Designing a minibinder against a Verrucomicrobiota L,D-transpeptidase

The site on this L,D-transpeptidase, from a Verrucomicrobiota bacterium, is made of loops in which aromatic rings sit among glycines and charged side chains. That poses a chemical problem: a binder has to cover nonpolar surface without cutting nearby charges and backbone groups off from water, unless it offers them new partners.

The target sequence, which may be one domain of the protein: MVISTREQKLALLDRGNVAAIYPISTSKFGLGDWRGSYCTPLGEMEIAQKIGDGAELGTVFKDLRRTGEIIPVDAPGRDPIVTRILWLRGRENRNANAFGRHIYIHGTPEERNIGLRVSYGCIRMRSSDVINLYNIVGLGARVTIVDAPLAAVVPSMVSASSMDPHRNPAPLVIR

The starting design, a helical minibinder of 64 residues: DFMEELMDYMAKFTDSNDPEIEKEIRKFLKENGWSDARIERLMRMLQRIKNGEYVEELAEFLKQ

Here is the predicted structure of the unmutated complex.
Amino acid sequence: MVISTREQKLALLDRGNVAAIYPISTSKFGLGDWRGSYCTPLGEMEIAQKIGDGAELGTVFKDLRRTGEIIPVDAPGRDPIVTRILWLRGRENRNANAFGRHIYIHGTPEERNIGLRVSYGCIRMRSSDVINLYNIVGLGARVTIVDAPLAAVVPSMVSASSMDPHRNPAPLVIR
Amino acid sequence: DFMEELMDYMAKFTDSNDPEIEKEIRKFLKENGWSDARIERLMRMLQRIKNGEYVEELAEFLKQ
Repeated sequence: MVISTREQKLALLDRGNVAAIYPISTSKFGLGDWRGSYCTPLGEMEIAQKIGDGAELGTVFKDLRRTGEIIPVDAPGRDPIVTRILWLRGRENRNANAFGRHIYIHGTPEERNIGLRVSYGCIRMRSSDVINLYNIVGLGARVTIVDAPLAAVVPSMVSASSMDPHRNPAPLVIR
Repeated sequence: DFMEELMDYMAKFTDSNDPEIEKEIRKFLKENGWSDARIERLMRMLQRIKNGEYVEELAEFLKQ
């Protein structure tokens, strides 16, 4: 999968083609991987752990454990980790701290703000979207995070502005 | 550890309207040798973030 911090989007790829696009949120404090930062790291990563098998939508997690609480979407004053957790491990020196920093792709109850940079380092998703992603990806699945448009790194998404004005984007398909 | 404390202060500032948090940040930075000019540049960037802007230059600014 490819995450564009520039566009605040996650593209799920199947053999280089876009199978789905999800809106996401990354850090309000920008990009980086130094310890103690609230930044979102860049580069090649993988899914190291998956947490939340069978959890109901809105199930609250604390310290990677279910609390027993389930909260509704956009619950006032609430912003815990919910629903699913995909824990990232870096594959490069520039993101080697991602696992120890607890950088996740995870659900958020604050779904009204998805697409805005409102996290403290993690990649936030709507609960329905993270369930779909979680059901498709396995351990070791590659995650590339870039500060560029998806079209710059996903060849099948190259702009058609000069070539094919009738070409539609690939339909969103959950795999 | 200085960066960890700074990030905690920055998070508190962007999440709250408590004027005491701004005073605490300014004191903390002054005690760590920041000039008044550099403190003001940071505080302007944090206010933009609080207002919902993405401040792309923040990470590079913090490395100076």

All structures and binding outcomes here are computed predictions, and none comes from an experiment. Each round makes one or more substitutions in the running best, which at first is the starting design. Substituted positions always belong to the binder.

1. With I to E at position 49, predicted affinity for the target is far lower than that of the running best. I49, in helix 3, rests against the target's K28 and F29, whereas the glutamate variant cannot be placed reliably on the target. A nearby lysine might seem to invite an acid, but the isoleucine probably covers the lysine's hydrocarbon stem and the phenyl ring, a costly place for a carboxylate. I49 stays.

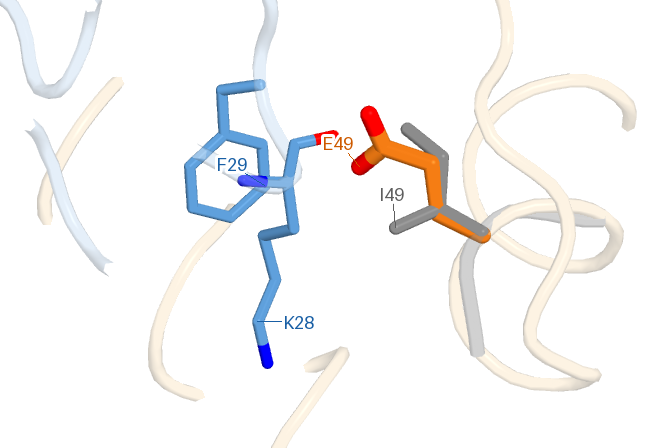
I to E at position 49, laid onto the earlier design's pose, with the old side chain in gray, the new one in orange and the target's K28 and F29 in blue. Dashes in these pictures mark polar contacts in a single prediction; the text follows the consensus of the predictions, so the two can differ.

2. With L to A at position 58, the binder's modelled grip on the target loosens. L58 reaches from helix 4 to the target's F29, and with alanine there is no dependable binding pose. Alanine suits a helix well, so the likely cost is the missing nonpolar bulk beside the ring. The leucine is kept.

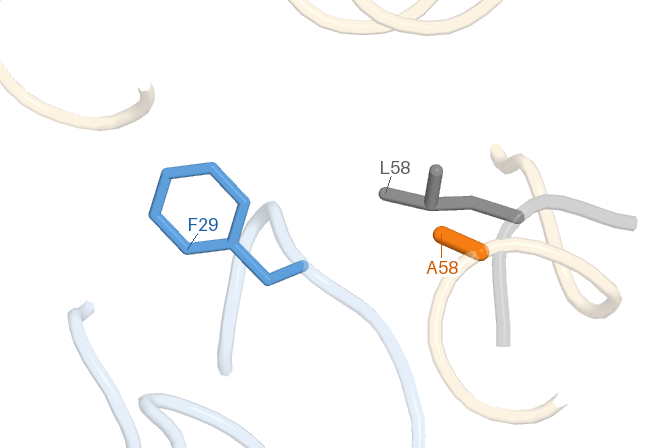
L to A at position 58, beside the target's F29.

3. The variant with A to V at position 59 and K to Q at position 63 is predicted to be a stronger binder than the running best. In helix 4, A59 only grazes the target's L31 and W34, while valine settles against W34. Position 63 goes the other way, as glutamine keeps little of the lysine's contact with W34, and the binder's M3 also leaves that ring. The larger nonpolar side chain at 59 may explain the gain, but neither substitution is tested alone. Both carry forward.

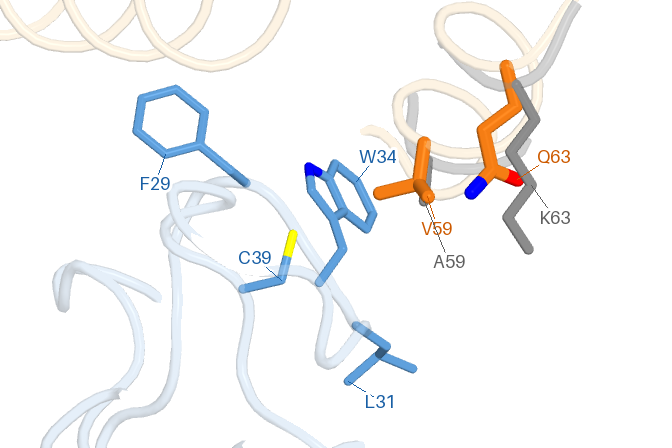
A to V at position 59 and K to Q at position 63, with the target's F29, L31, W34 and C39.

4. After A to W at position 11 and D to V at position 15, the binder is expected to show a large loss in affinity. In helix 1 of the running best, A11 nestles among the target's F29, Y38 and Y120, while D15 forms a salt bridge to the target's K28 and a hydrogen bond to its Y120. The variant has no trustworthy pose. Tryptophan may be too big for the space, and valine can make neither polar interaction, so either could be responsible. Both are dropped.

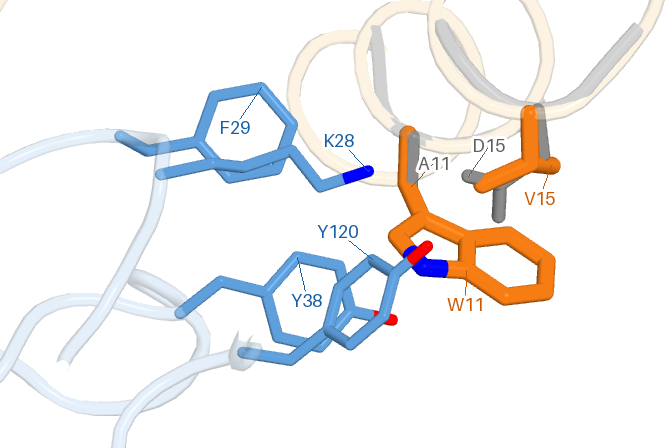
A to W at position 11 and D to V at position 15, laid onto the earlier design's pose, with the target's K28, F29, Y38 and Y120.

5. With V to P at position 59 and Q to W at position 63, computed affinity is higher than that of the running best. Proline keeps the contact with the target's W34 and adds its G30 and C39. Tryptophan lies across the target's W34, G36 and S37, where glutamine hardly reached W34. Elsewhere, the binder's M7 loses the target's S37, and A11 loses the target's F29. A compact ring and a broad, flat one plausibly fit well against loops whose glycines leave the backbone exposed, though their shares cannot be separated. The pair joins the running best.

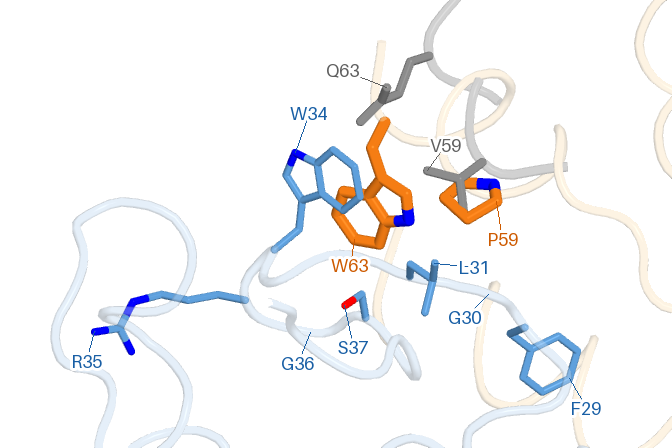
V to P at position 59 and Q to W at position 63, with target residues including G30, W34, G36 and S37.

6. With M to F at position 7 and A to V at position 11, the predicted grip neither tightens nor loosens. M7, in helix 1, touches the target's F29 and Y38, and phenylalanine adds S37 and C39. Valine extends position 11 from the target's Y120 to its F29 and Y38. The target's G36 gains the binder's E4 but loses W63. Touching more residues brings no clear benefit here, and the running best is unchanged.

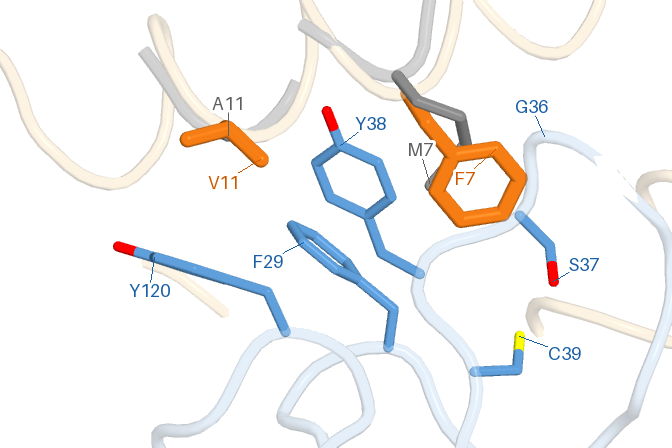
M to F at position 7 and A to V at position 11, with target residues including F29, S37, Y38, C39 and Y120.

7. The variant with M to W at position 7 and D to L at position 8 is modelled as the weaker binder. Tryptophan reaches the same target residues as phenylalanine did, but leucine gives up the hydrogen bond from D8 to the target's Y38 and only brushes that ring. The binder's A11 and D15 gain some packing, while its W63 loses the target's G36 and S37. The missing hydrogen bond and crowding of W63 are both possible causes. Neither substitution is kept.

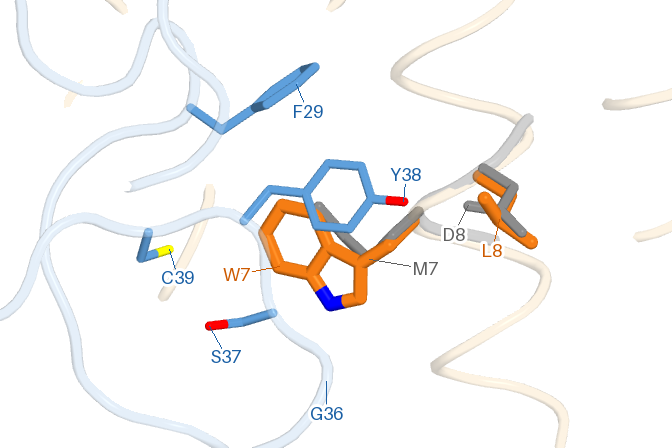
M to W at position 7 and D to L at position 8, with the target's F29, G36, S37, Y38 and C39.

8. After E to T at position 56, the binder shows a predicted loss in affinity. E56 sits in a loop near the target's D147, so removing its charge ought to relieve a repulsion. Yet threonine finds no lasting contact, the binder's M7 and L58 come off the target's F29, and its Y54 comes off the target's G30. The glutamate may help the loop hold a shape that positions other residues. E56 stays.

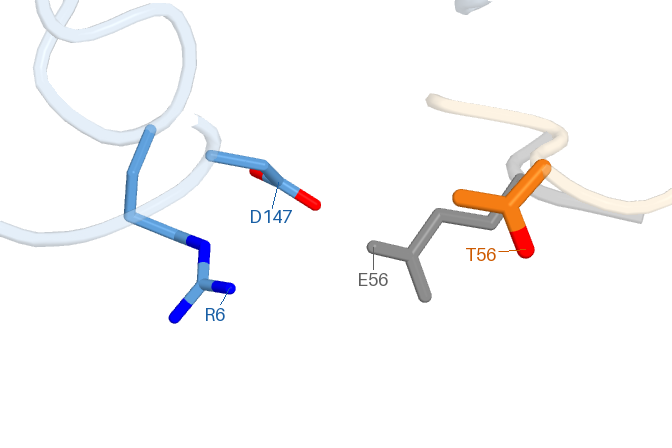
E to T at position 56, with the target's R6 and D147.

9. With M to E at position 7 and D to E at position 15, computed affinity is far lower, and the binder sits differently on the target. E7 still touches the target's F29 but leaves Y38, taking over the salt bridge to K28 and the hydrogen bond to Y120 that the binder's D15 used to make. E15 ends up skimming the target's G36 and S37. Recreating those polar interactions from another position apparently does not make up for the original arrangement. Both substitutions are discarded.

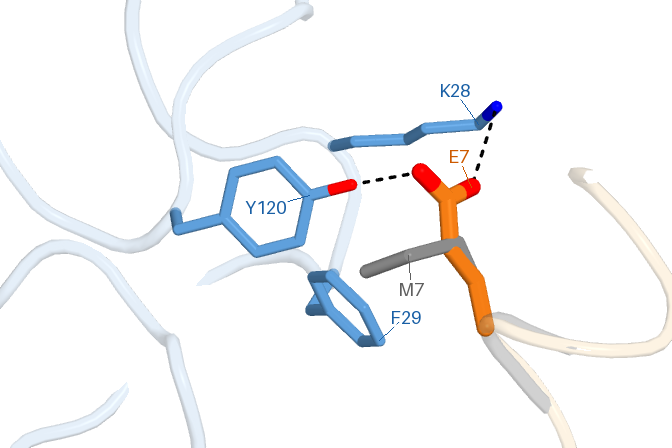
M to E at position 7, with the old binder laid onto the new pose beside the target's K28, F29 and Y120.

10. With W to Y at position 63, the modelled grip loosens. Tyrosine still meets the target's W34 and S37 but no longer its G36. This single substitution shows that tryptophan is preferred here, probably because its double ring covers more of the loop. W63 remains.

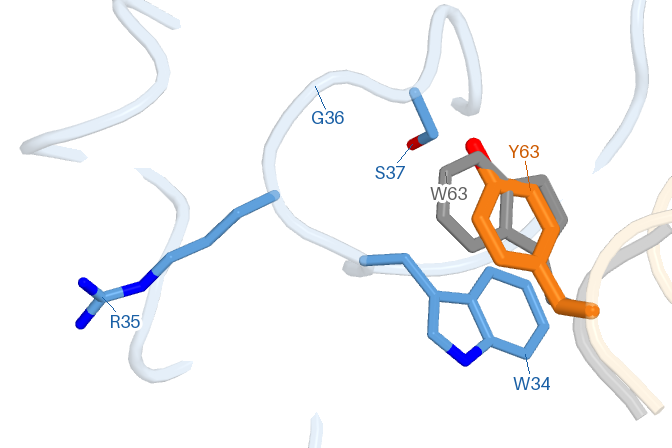
W to Y at position 63, with the target's W34, R35, G36 and S37.

11. The variant with M to Y at position 7 is predicted to be much the stronger binder. Tyrosine retains the target's F29 and Y38 and adds S37. The binder's A11 regains the target's F29, and E4 replaces W63 against the target's G36. An aromatic ring with a polar tip may suit this partly polar patch, although no hydrogen bond from it appears and the contacts do not explain the size of the gain. Phenylalanine and tryptophan each came with a second substitution, so neither gives a clean comparison. Y7 carries forward.

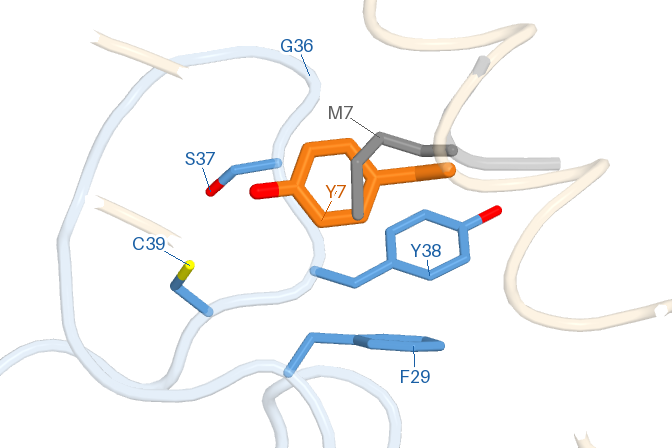
M to Y at position 7, with the target's F29, G36, S37, Y38 and C39.

12. After D to E at position 8, the binder is expected to be about level in affinity with the running best. The longer acid loses the hydrogen bond to the target's Y38 and makes only glancing contact. This suggests that the bond is worth little, and that the loss in round 7 owes more to the tryptophan or to replacing an acid with leucine. D8 is retained.

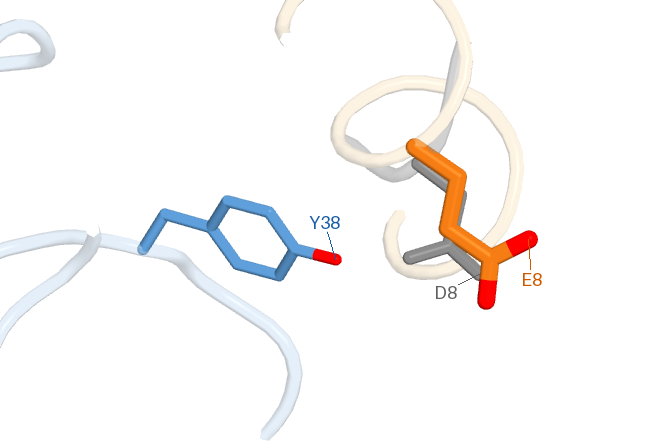
D to E at position 8, beside the target's Y38.

13. With P to E at position 59, predicted affinity is far lower than that of the running best. Proline fits against the target's G30, W34 and C39, while glutamate holds only W34. Together with the alanine and valine seen earlier, this points to a snug spot that suits a compact nonpolar group and offers a charge little in return for lost water. P59 stays.

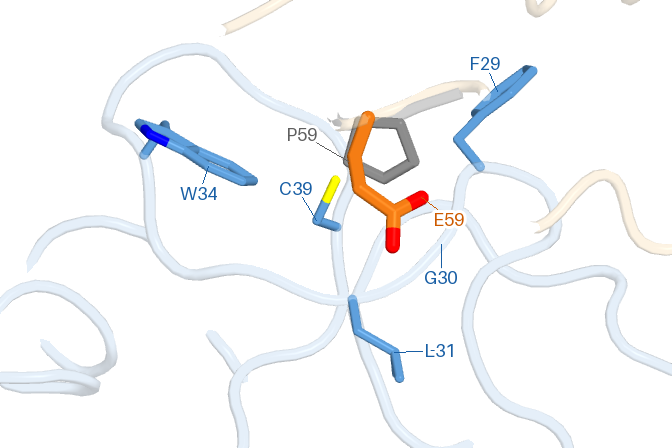
P to E at position 59, with the target's F29, G30, L31, W34 and C39.

14. With E to M at position 4 and Y to E at position 7, the computed grip loosens sharply. In the running best, E4 lies against the target's G36 and Y7 against its F29, S37 and Y38, but the variant cannot be positioned with any certainty. Trading the ring for a charge is the likelier cause, in line with round 9, though glutamate at 7 is not isolated in either round. Neither substitution is adopted.

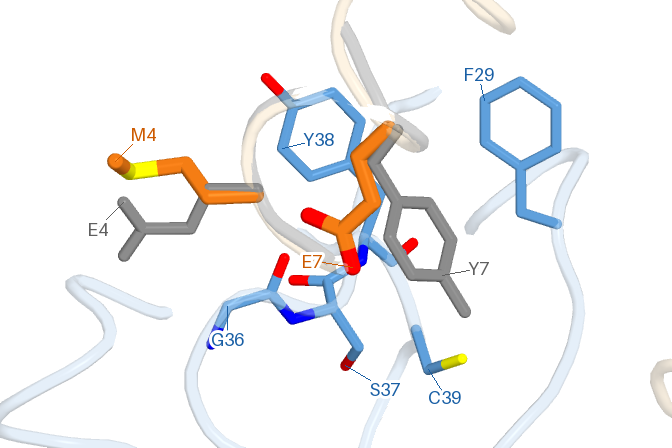
E to M at position 4 and Y to E at position 7, laid onto the earlier design's pose, with the target's F29, G36, S37, Y38 and C39.

15. The variant with A to R at position 11 and Y to L at position 54 is modelled as a far weaker binder. Arginine keeps alanine's contacts with the target's F29 and Y120 and adds Y38, but gains no salt bridge. In the binder's loop, leucine keeps the target's R117 and loses G30. A bulky, unpaired charge among the rings, the reduced cover at 54, or both could account for the drop. The running best stands.

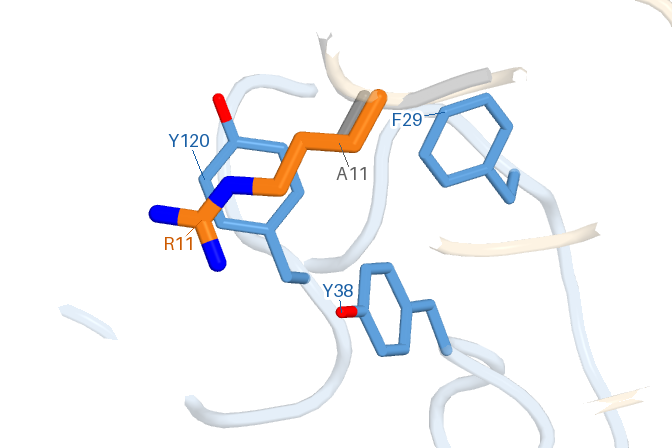
A to R at position 11, with the target's F29, Y38 and Y120.

16. After Y to W at position 54 and E to W at position 56, the binder shows a predicted loss in affinity. W54 keeps the target's G30 and R117 and adds L31, while W56 moves from glutamate's proximity to the target's D147 to having no stable partner. The contacts alone do not explain the loss, though it agrees with the cost of replacing E56 in round 8. Both substitutions are set aside.

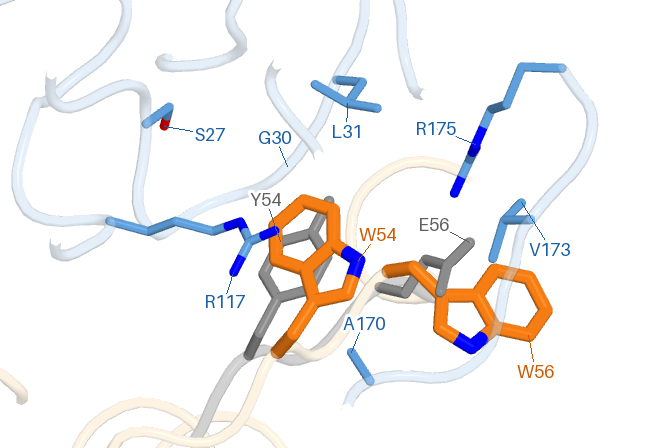
Y to W at position 54 and E to W at position 56, with target residues including G30, L31 and R117.

17. With Y to R at position 54, computed affinity is far lower than that of the running best. Arginine still touches the target's R117 and forms a salt bridge to its D147, but loses G30 and brings a positive charge close to the target's R6 and R117. The binder's T14, P59 and W63 also lose their packing with the target's F29, G30 and S37, respectively. Repulsion and poorer packing probably outweigh the new salt bridge. Y54 is kept.

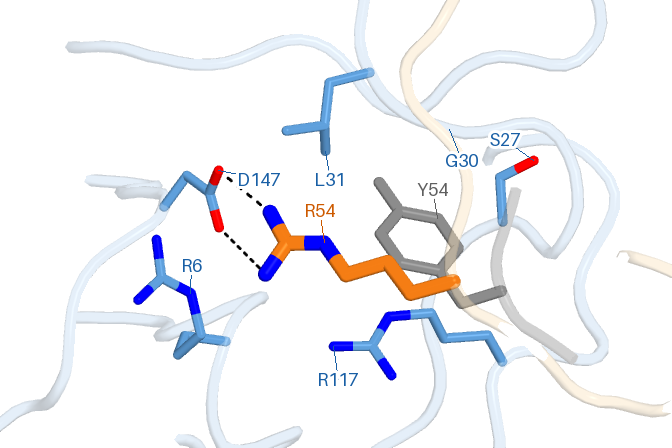
Y to R at position 54, with the target's R6, S27, G30, L31, R117 and D147.

The best design overall is the one from round 11: DFMEELYDYMAKFTDSNDPEIEKEIRKFLKENGWSDARIERLMRMLQRIKNGEYVEELPEFLWQ

It differs from the start by M to Y at position 7, A to P at position 59 and K to W at position 63. It is predicted to bind far better than the starting design, and its interface is modelled with confidence.

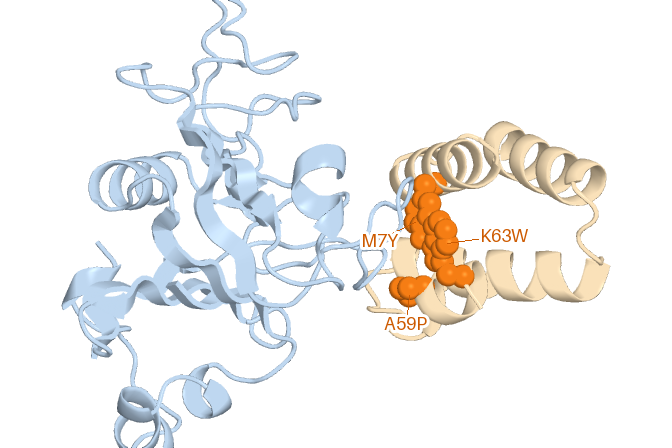
The whole final complex, with the target in pale blue, the binder in pale orange and the side chains that differ from the start as orange spheres.

The predictions favor a binder that surrounds the target's F29 with uncharged side chains, here Y7, M10, A11, T14, I49 and L58. Within that group they favor tyrosine at 7, nonpolar bulk at 49 and 58, and probably a small residue at 11. Against the target's W34 and its neighbors, they favor a compact proline at 59 and a broad tryptophan at 63. On the polar side, the best design keeps D15 paired with the target's K28 and Y120, although that position is never varied alone. It also keeps Y54 against the target's G30 and R117, and E56 despite the acid nearby, while position 8 accepts either acid.

The predictions disfavor glutamate at 49, 59 and probably 7, arginine at 54 beside the target's arginines, and, judging from paired substitutions, large side chains at 11.